Fitting a Helical Minibinder to a HIT-like Protein

This site on a HIT-like protein poses a problem of mixed chemistry: nonpolar isoleucine and proline side chains lie among lysines, asparagines and a glutamate. A binder has to cover the greasy surface while accommodating polar neighbors that are costly to strip of water.

Target sequence: MYNDNNIFAKILKGEIPCKKVYEDDYALSFHDINPKAPVHVLVVPKGKFTCFTDFALTSDKDFMEGYLKAIEKTADELGLNKDGYRIVFNNGKNGGQEVPHLHAHILGGKALAF

Starting binder sequence: NEEEEEKEDEEMQEQLHEYYKREAKEAEEAYKKGGKKEAEEIVENLAEDVAYFHKMYPSPEHVQILYDAFHKVMGGHHHFHHFFKLLQ

Co-folded model of the target and the binder:
Amino acid sequence: MYNDNNIFAKILKGEIPCKKVYEDDYALSFHDINPKAPVHVLVVPKGKFTCFTDFALTSDKDFMEGYLKAIEKTADELGLNKDGYRIVFNNGKNGGQEVPHLHAHILGGKALAF
Amino acid sequence: NEEEEEKEDEEMQEQLHEYYKREAKEAEEAYKKGGKKEAEEIVENLAEDVAYFHKMYPSPEHVQILYDAFHKVMGGHHHFHHFFKLLQ
């Protein structure tokens, strides 16, 4: 059940500011407020998807393609393709998901331990 | 550069200030109309938003906005410091 008052929903509506990296019809990406790596960016889809499972089960082909490409375009904007980066989806309580709006973490700028 | 990054941070703080004031006012108006549960939900959401940004962008002014709304809506025997500490 999607909660329209979550903080990423407010960012997408323009009610709360963010430090934008990339935006298109499918996604908005912005710097994480509390970075865990030299580069830490979040990529949120422009749709009411609570988590990765919800997105995988309920989104359509165009949204799946568009969101995945927006993640790559975000990594490219950040200059991460040469040295590499990690994509993380935290799904649910055990995955450590804190905001119930799907978001991918892009982590880079250094070698990452497991 | 650092100068542009500082301007972005200041603009973000100003935008957050206006957003928090608007949400606090909405909570107060809901409370005045007898919508105590609605007002409490707005204050709780406001507190989550303030706590989210406070870790990296501490602002006594933003915490004061939350405190004033909390006191008006949540009052009674609750202490704001305990409430806000639980969110951090």

The 88-residue binder meets the site mainly through its first two helices. All structures and outcomes here are computed predictions, untested by experiment. Each step makes substitutions in the best design so far and is compared with it.

1. N45E+F53E alters two positions in helix 2: Asn45 grazes target Asn5 and Lys10, while Phe53 rests against target Ile7, Ile16 and Ile33. The predicted verdict is detrimental. The binder no longer has a reliable placement. Putting a carboxylate among isoleucines is a plausible cause, but the two substitutions cannot be judged separately.

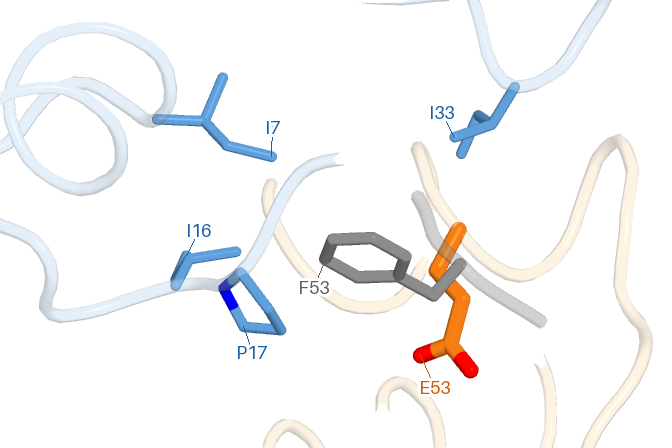
F53E near target Ile7, Ile16, Pro17 and Ile33, with the old side chain gray, the new one orange and target residues blue. The close-ups each come from a single predicted structure, whose polar contacts are dashed; some don't hold up in repeat predictions, and the text doesn't count them.

2. R22V replaces a helix 1 arginine that only brushes target Glu15. Against the best design so far, predicted binding is equivalent. Val22 makes no lasting contact, suggesting that this peripheral charge pairing contributes little. Arg22 stays.

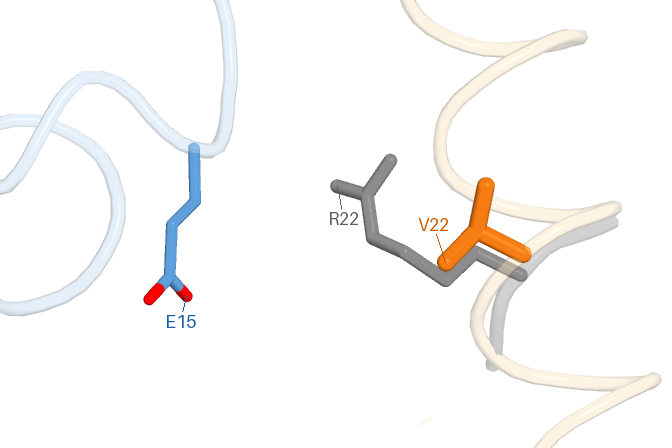
R22V beside target Glu15.

3. Y52F removes the hydroxyl from a helix 2 ring lying against target Ile7 and Ile33. Modelled engagement likely remains steady. Phe52 keeps both contacts, and binder Asn45 gains a hydrogen bond to target Lys10. The hydroxyl appears dispensable, though the substitution is not adopted.

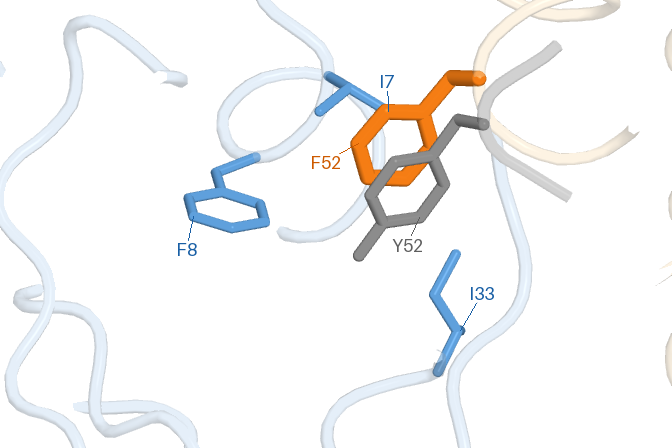
Y52F with target Ile7, Phe8 and Ile33.

4. E5Q+L16V changes helix 1, where Glu5 skims target Lys19 and Leu16 leans on target Pro17. The prediction is a regression from the best design so far. No dependable bound arrangement emerges. Valine may be too short to reach the proline, although the lost charge could also matter.

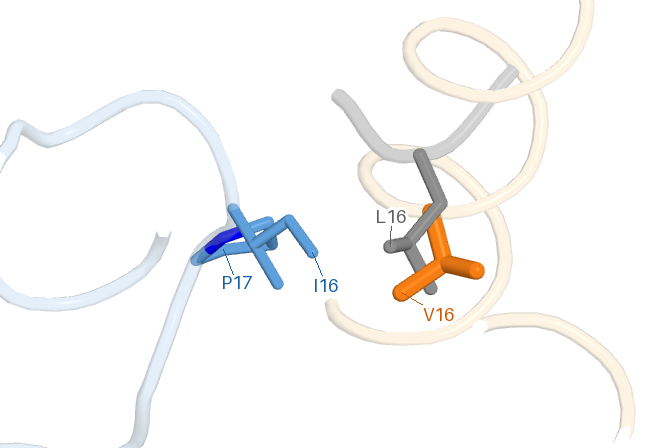
L16V with target Ile16 and Pro17.

5. D49Y replaces a helix 2 aspartate that forms a salt bridge with target Lys10 and touches target Ile16. The substitution is predicted to impair binding. The binder's position becomes uncertain, perhaps because the aromatic ring is too large for this space.

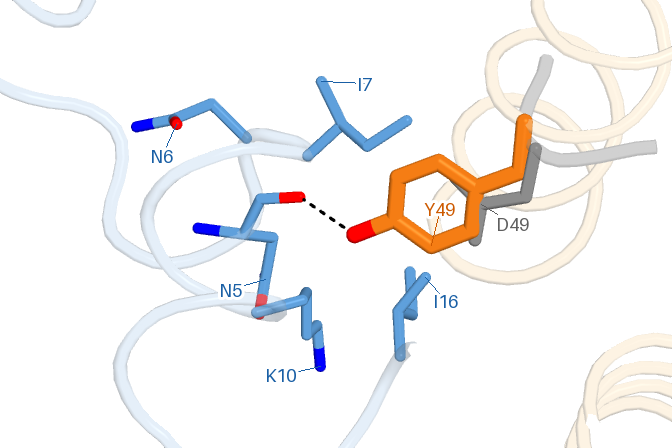
D49Y among target Asn5, Asn6, Ile7, Lys10 and Ile16.

6. Y52K puts lysine in place of the ring that covers target Ile7 and Ile33. Carrying it, the binder is expected to bind less well. The complex cannot be modelled with confidence. A flexible, charged chain is probably a poor substitute for a flat face against these isoleucines.

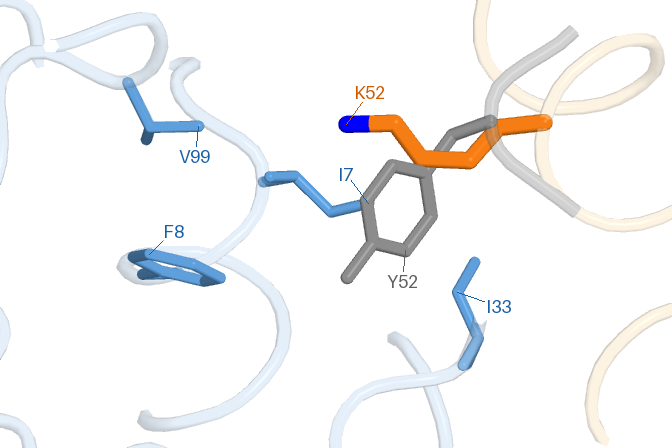
Y52K with target Ile7, Phe8, Ile33 and Val99.

7. F53W enlarges the helix 2 ring that meets target Ile7, Ile16 and Ile33. The computed effect is detrimental. No trustworthy docking remains, which suggests that the space fits a phenyl ring better than the broader indole.

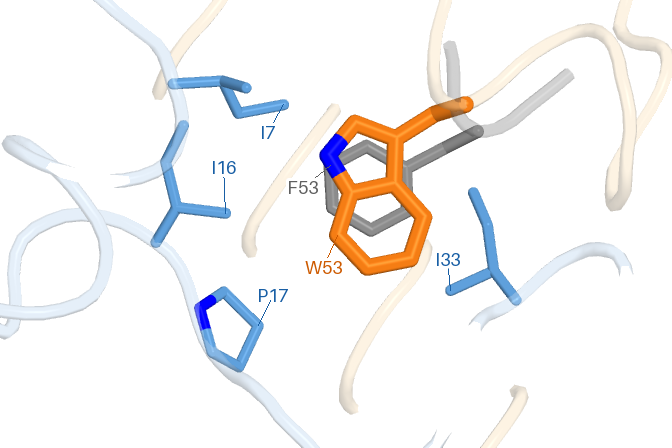
F53W with target Ile7, Ile16, Pro17 and Ile33.

8. Y67E replaces a helix 3 tyrosine that has no persistent contact with the target. Predicted binding is stronger than for the best design so far, and Glu67 is carried forward. The glutamate makes no persistent contact either, so the interface does not explain the gain.

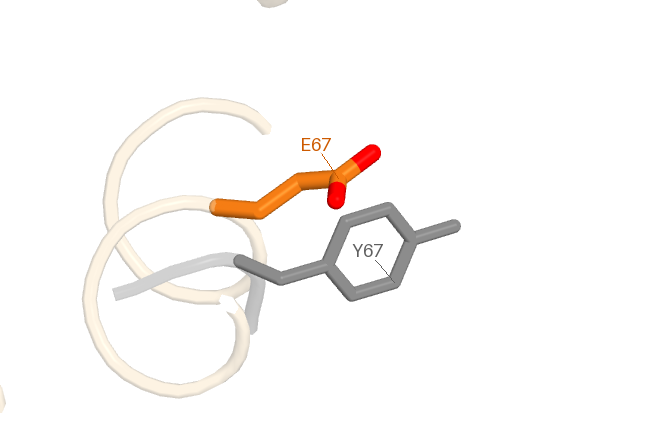
Y67E, with no target residue near enough to draw.

9. M56A trims a helix 2 methionine that reaches target Asn34. Modelled engagement likely intensifies, and Ala56 is kept. The alanine lies against target Ile33 instead. A methyl group may let the helix settle closer to this nonpolar surface, and alanine also favors helical structure.

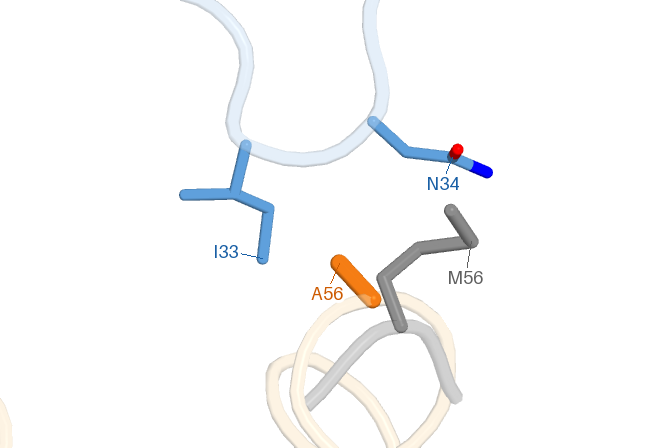
M56A beside target Ile33 and Asn34.

10. Y52L exchanges the ring spanning target Ile7 and Ile33 for a branched aliphatic chain. The computed result falls behind the best design so far. Leu52 retains only target Ile33, and binder Asp49 loses its packing against target Lys10. Nonpolar character alone seems insufficient here.

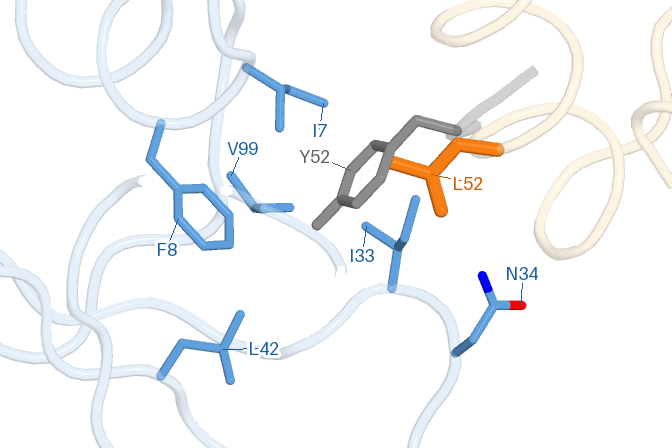
Y52L among target Ile7, Phe8, Ile33, Asn34, Leu42 and Val99.

11. Y52M offers the same two target isoleucines an unbranched, flexible chain in place of tyrosine. It is predicted to weaken binding. Met52 retains only target Ile7, and binder Asp49 again loses its packing against target Lys10. An aromatic ring apparently has the breadth to cover both isoleucines at once.

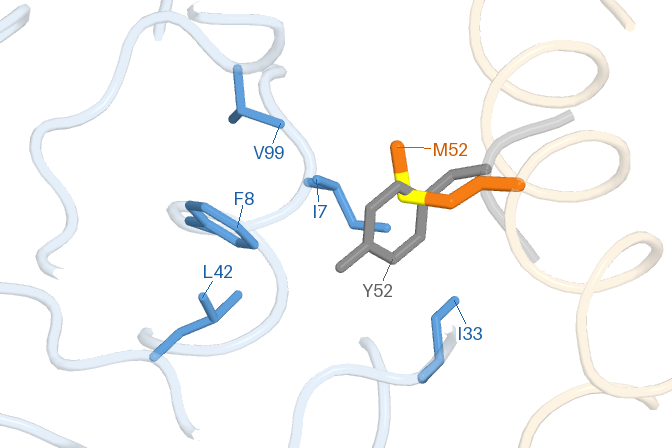
Y52M among target Ile7, Phe8, Ile33, Leu42 and Val99.

12. D49W installs tryptophan where aspartate pairs with target Lys10 and touches target Ile16. With it, the binder is severely impaired in predicted binding. No reliable placement is found. As with tyrosine at this position, excess bulk is a likely cause.

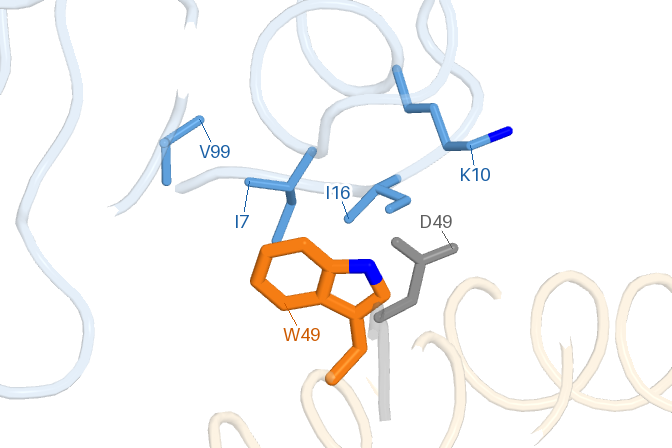
D49W with target Ile7, Lys10, Ile16 and Val99.

13. A30I enlarges a helix 1 alanine that has no stable target contact. The predicted verdict is inconsequential. Ile30 also stays out of the interface, presumably the reason it matters so little, and Ala30 is retained.

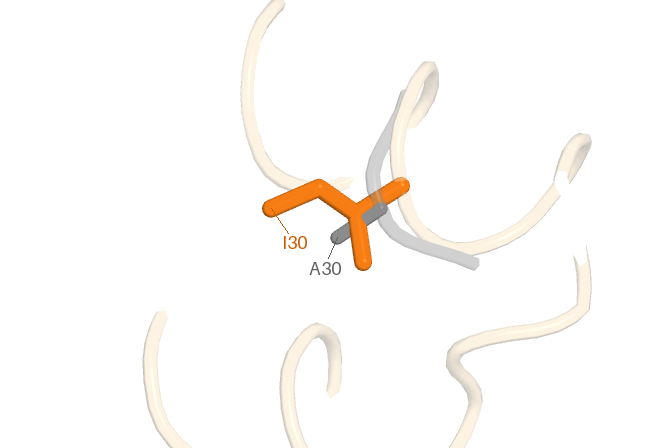
A30I, with no target residue close enough to show.

14. L16W places a large ring where helix 1 leucine meets target Pro17. Compared with the best design so far, modelled binding is weaker. Trp16 reaches target Pro17 and Ile33, and binder Tyr52 picks up target Val99. The added contacts do not account for the loss, though the indole may strain the surrounding packing.

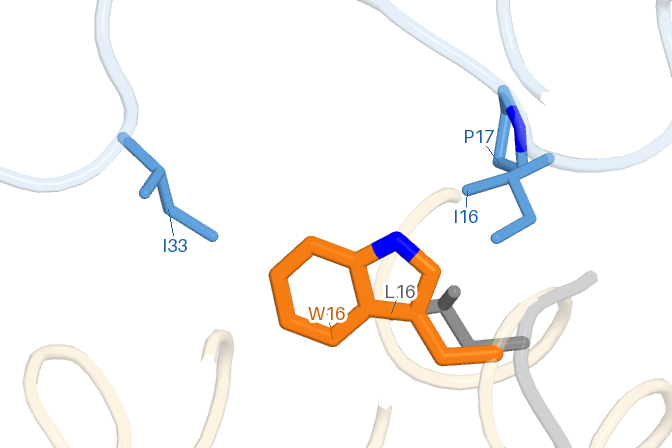
L16W with target Ile16, Pro17 and Ile33.

15. A56I adds bulk to the alanine resting on target Ile33. Predicted engagement likely fades. Ile56 touches both target Ile33 and Asn34. Since methionine also reaches that asparagine and also trails alanine, this position appears to prefer a small side chain.

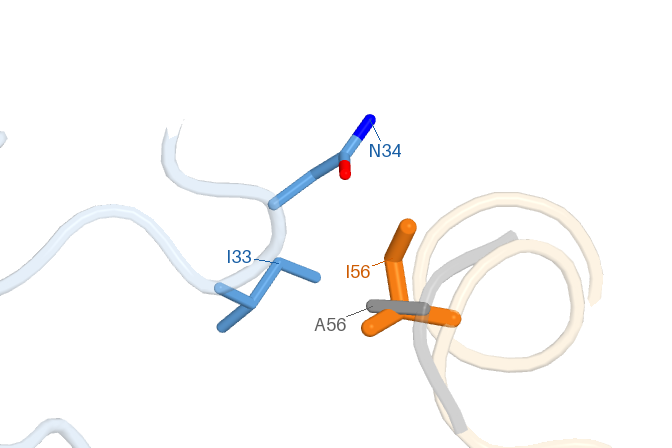
A56I beside target Ile33 and Asn34.

16. D49V substitutes valine for the aspartate that contacts target Ile16 and forms the salt bridge to target Lys10. The prediction is a large improvement on the best design so far, and Val49 is carried forward. It nestles against target Ile7, Lys10 and Ile16. Binder Asn45 gains contact with target Asn5, while binder Tyr19 loses its hydrogen bond to target Lys10 and binder Phe53 parts from target Ile7. A compact nonpolar group probably fills a space too tight for rings, and avoids the cost of dehydrating a carboxylate.

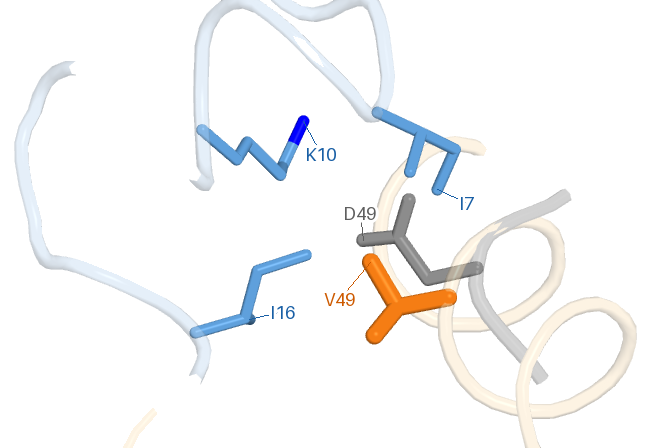
D49V with target Ile7, Lys10 and Ile16.

17. P60K+H62D changes two helix 3 residues, neither in regular contact with the target. The pair is predicted to improve binding, and both are kept. Neither new residue engages the target, so contacts offer no explanation, and neither substitution can be credited alone.

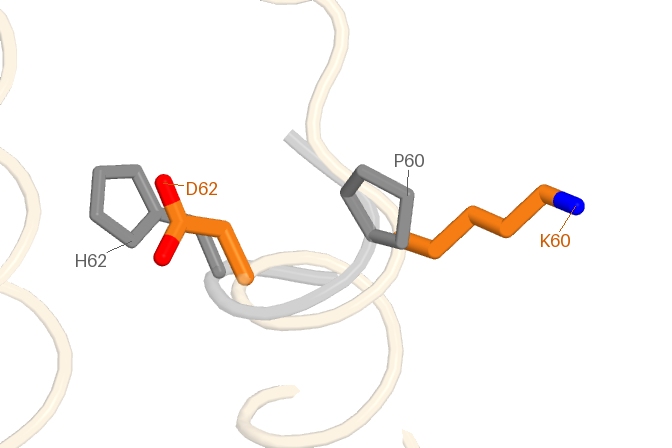
P60K+H62D, with no target residue within drawing range.

18. M12Y replaces a helix 1 methionine lying along target Pro17, Cys18 and Lys19. Carrying it, the binder is expected to bind far less well. Tyr12 keeps these neighbors and forms a hydrogen bond to the backbone of target Pro17. Binder Phe53 regains target Ile7, and binder Tyr57 forms a hydrogen bond to target Lys19. However, binder Glu8, Val49 and Lys55 lose their packing against target Lys19, Ile7 and Asn34, respectively. The rigid ring may shift the whole binder out of its better fit.

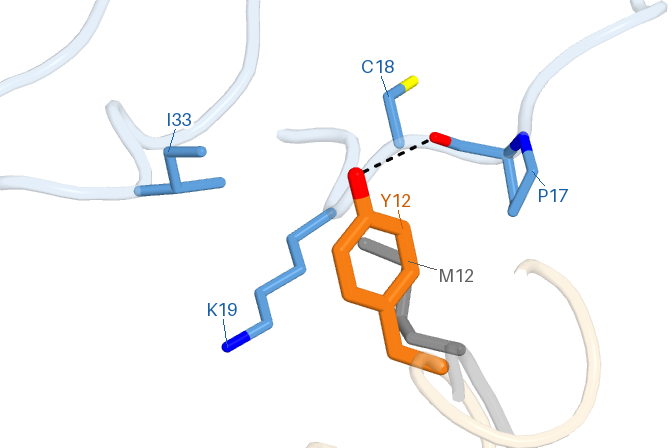
M12Y with target Pro17, Cys18, Lys19 and Ile33.

The best design overall comes from step 17 and carries D49V+M56A+P60K+H62D+Y67E. It is predicted to bind far better than the start, with a confidently modelled interface.

Final binder sequence: NEEEEEKEDEEMQEQLHEYYKREAKEAEEAYKKGGKKEAEEIVENLAEVVAYFHKAYPSKEDVQILEDAFHKVMGGHHHFHHFFKLLQ

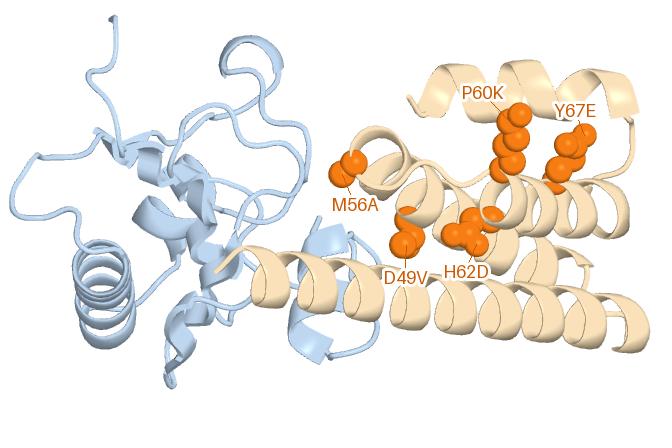
The final complex, with the target pale blue, the binder pale orange and side chains that differ from the start as orange spheres.

The predictions favor a binder that covers target Ile7, Ile16, Pro17 and Ile33 with carefully sized, largely nonpolar side chains. On helix 2, this means compact valine at 49, tyrosine or phenylalanine at 52, phenylalanine at 53 and small alanine at 56. On helix 1, flexible Met12 and medium-sized Leu16 fare better than the aromatic replacements tried.

Around this core, binder Asp9 forms a salt bridge with target Lys19, and binder Gln15, Tyr19 and Tyr57 add packing, although none of these is varied. The charged substitutions in helix 3 are also favored, for reasons the contacts leave open.

The predictions argue against large rings at binder positions 12, 16 and 49, tryptophan at 53, nonaromatic chains at 52 and extra bulk at 56. At this site, they favor side chains that fit over those that merely add contacts or hydrogen bonds.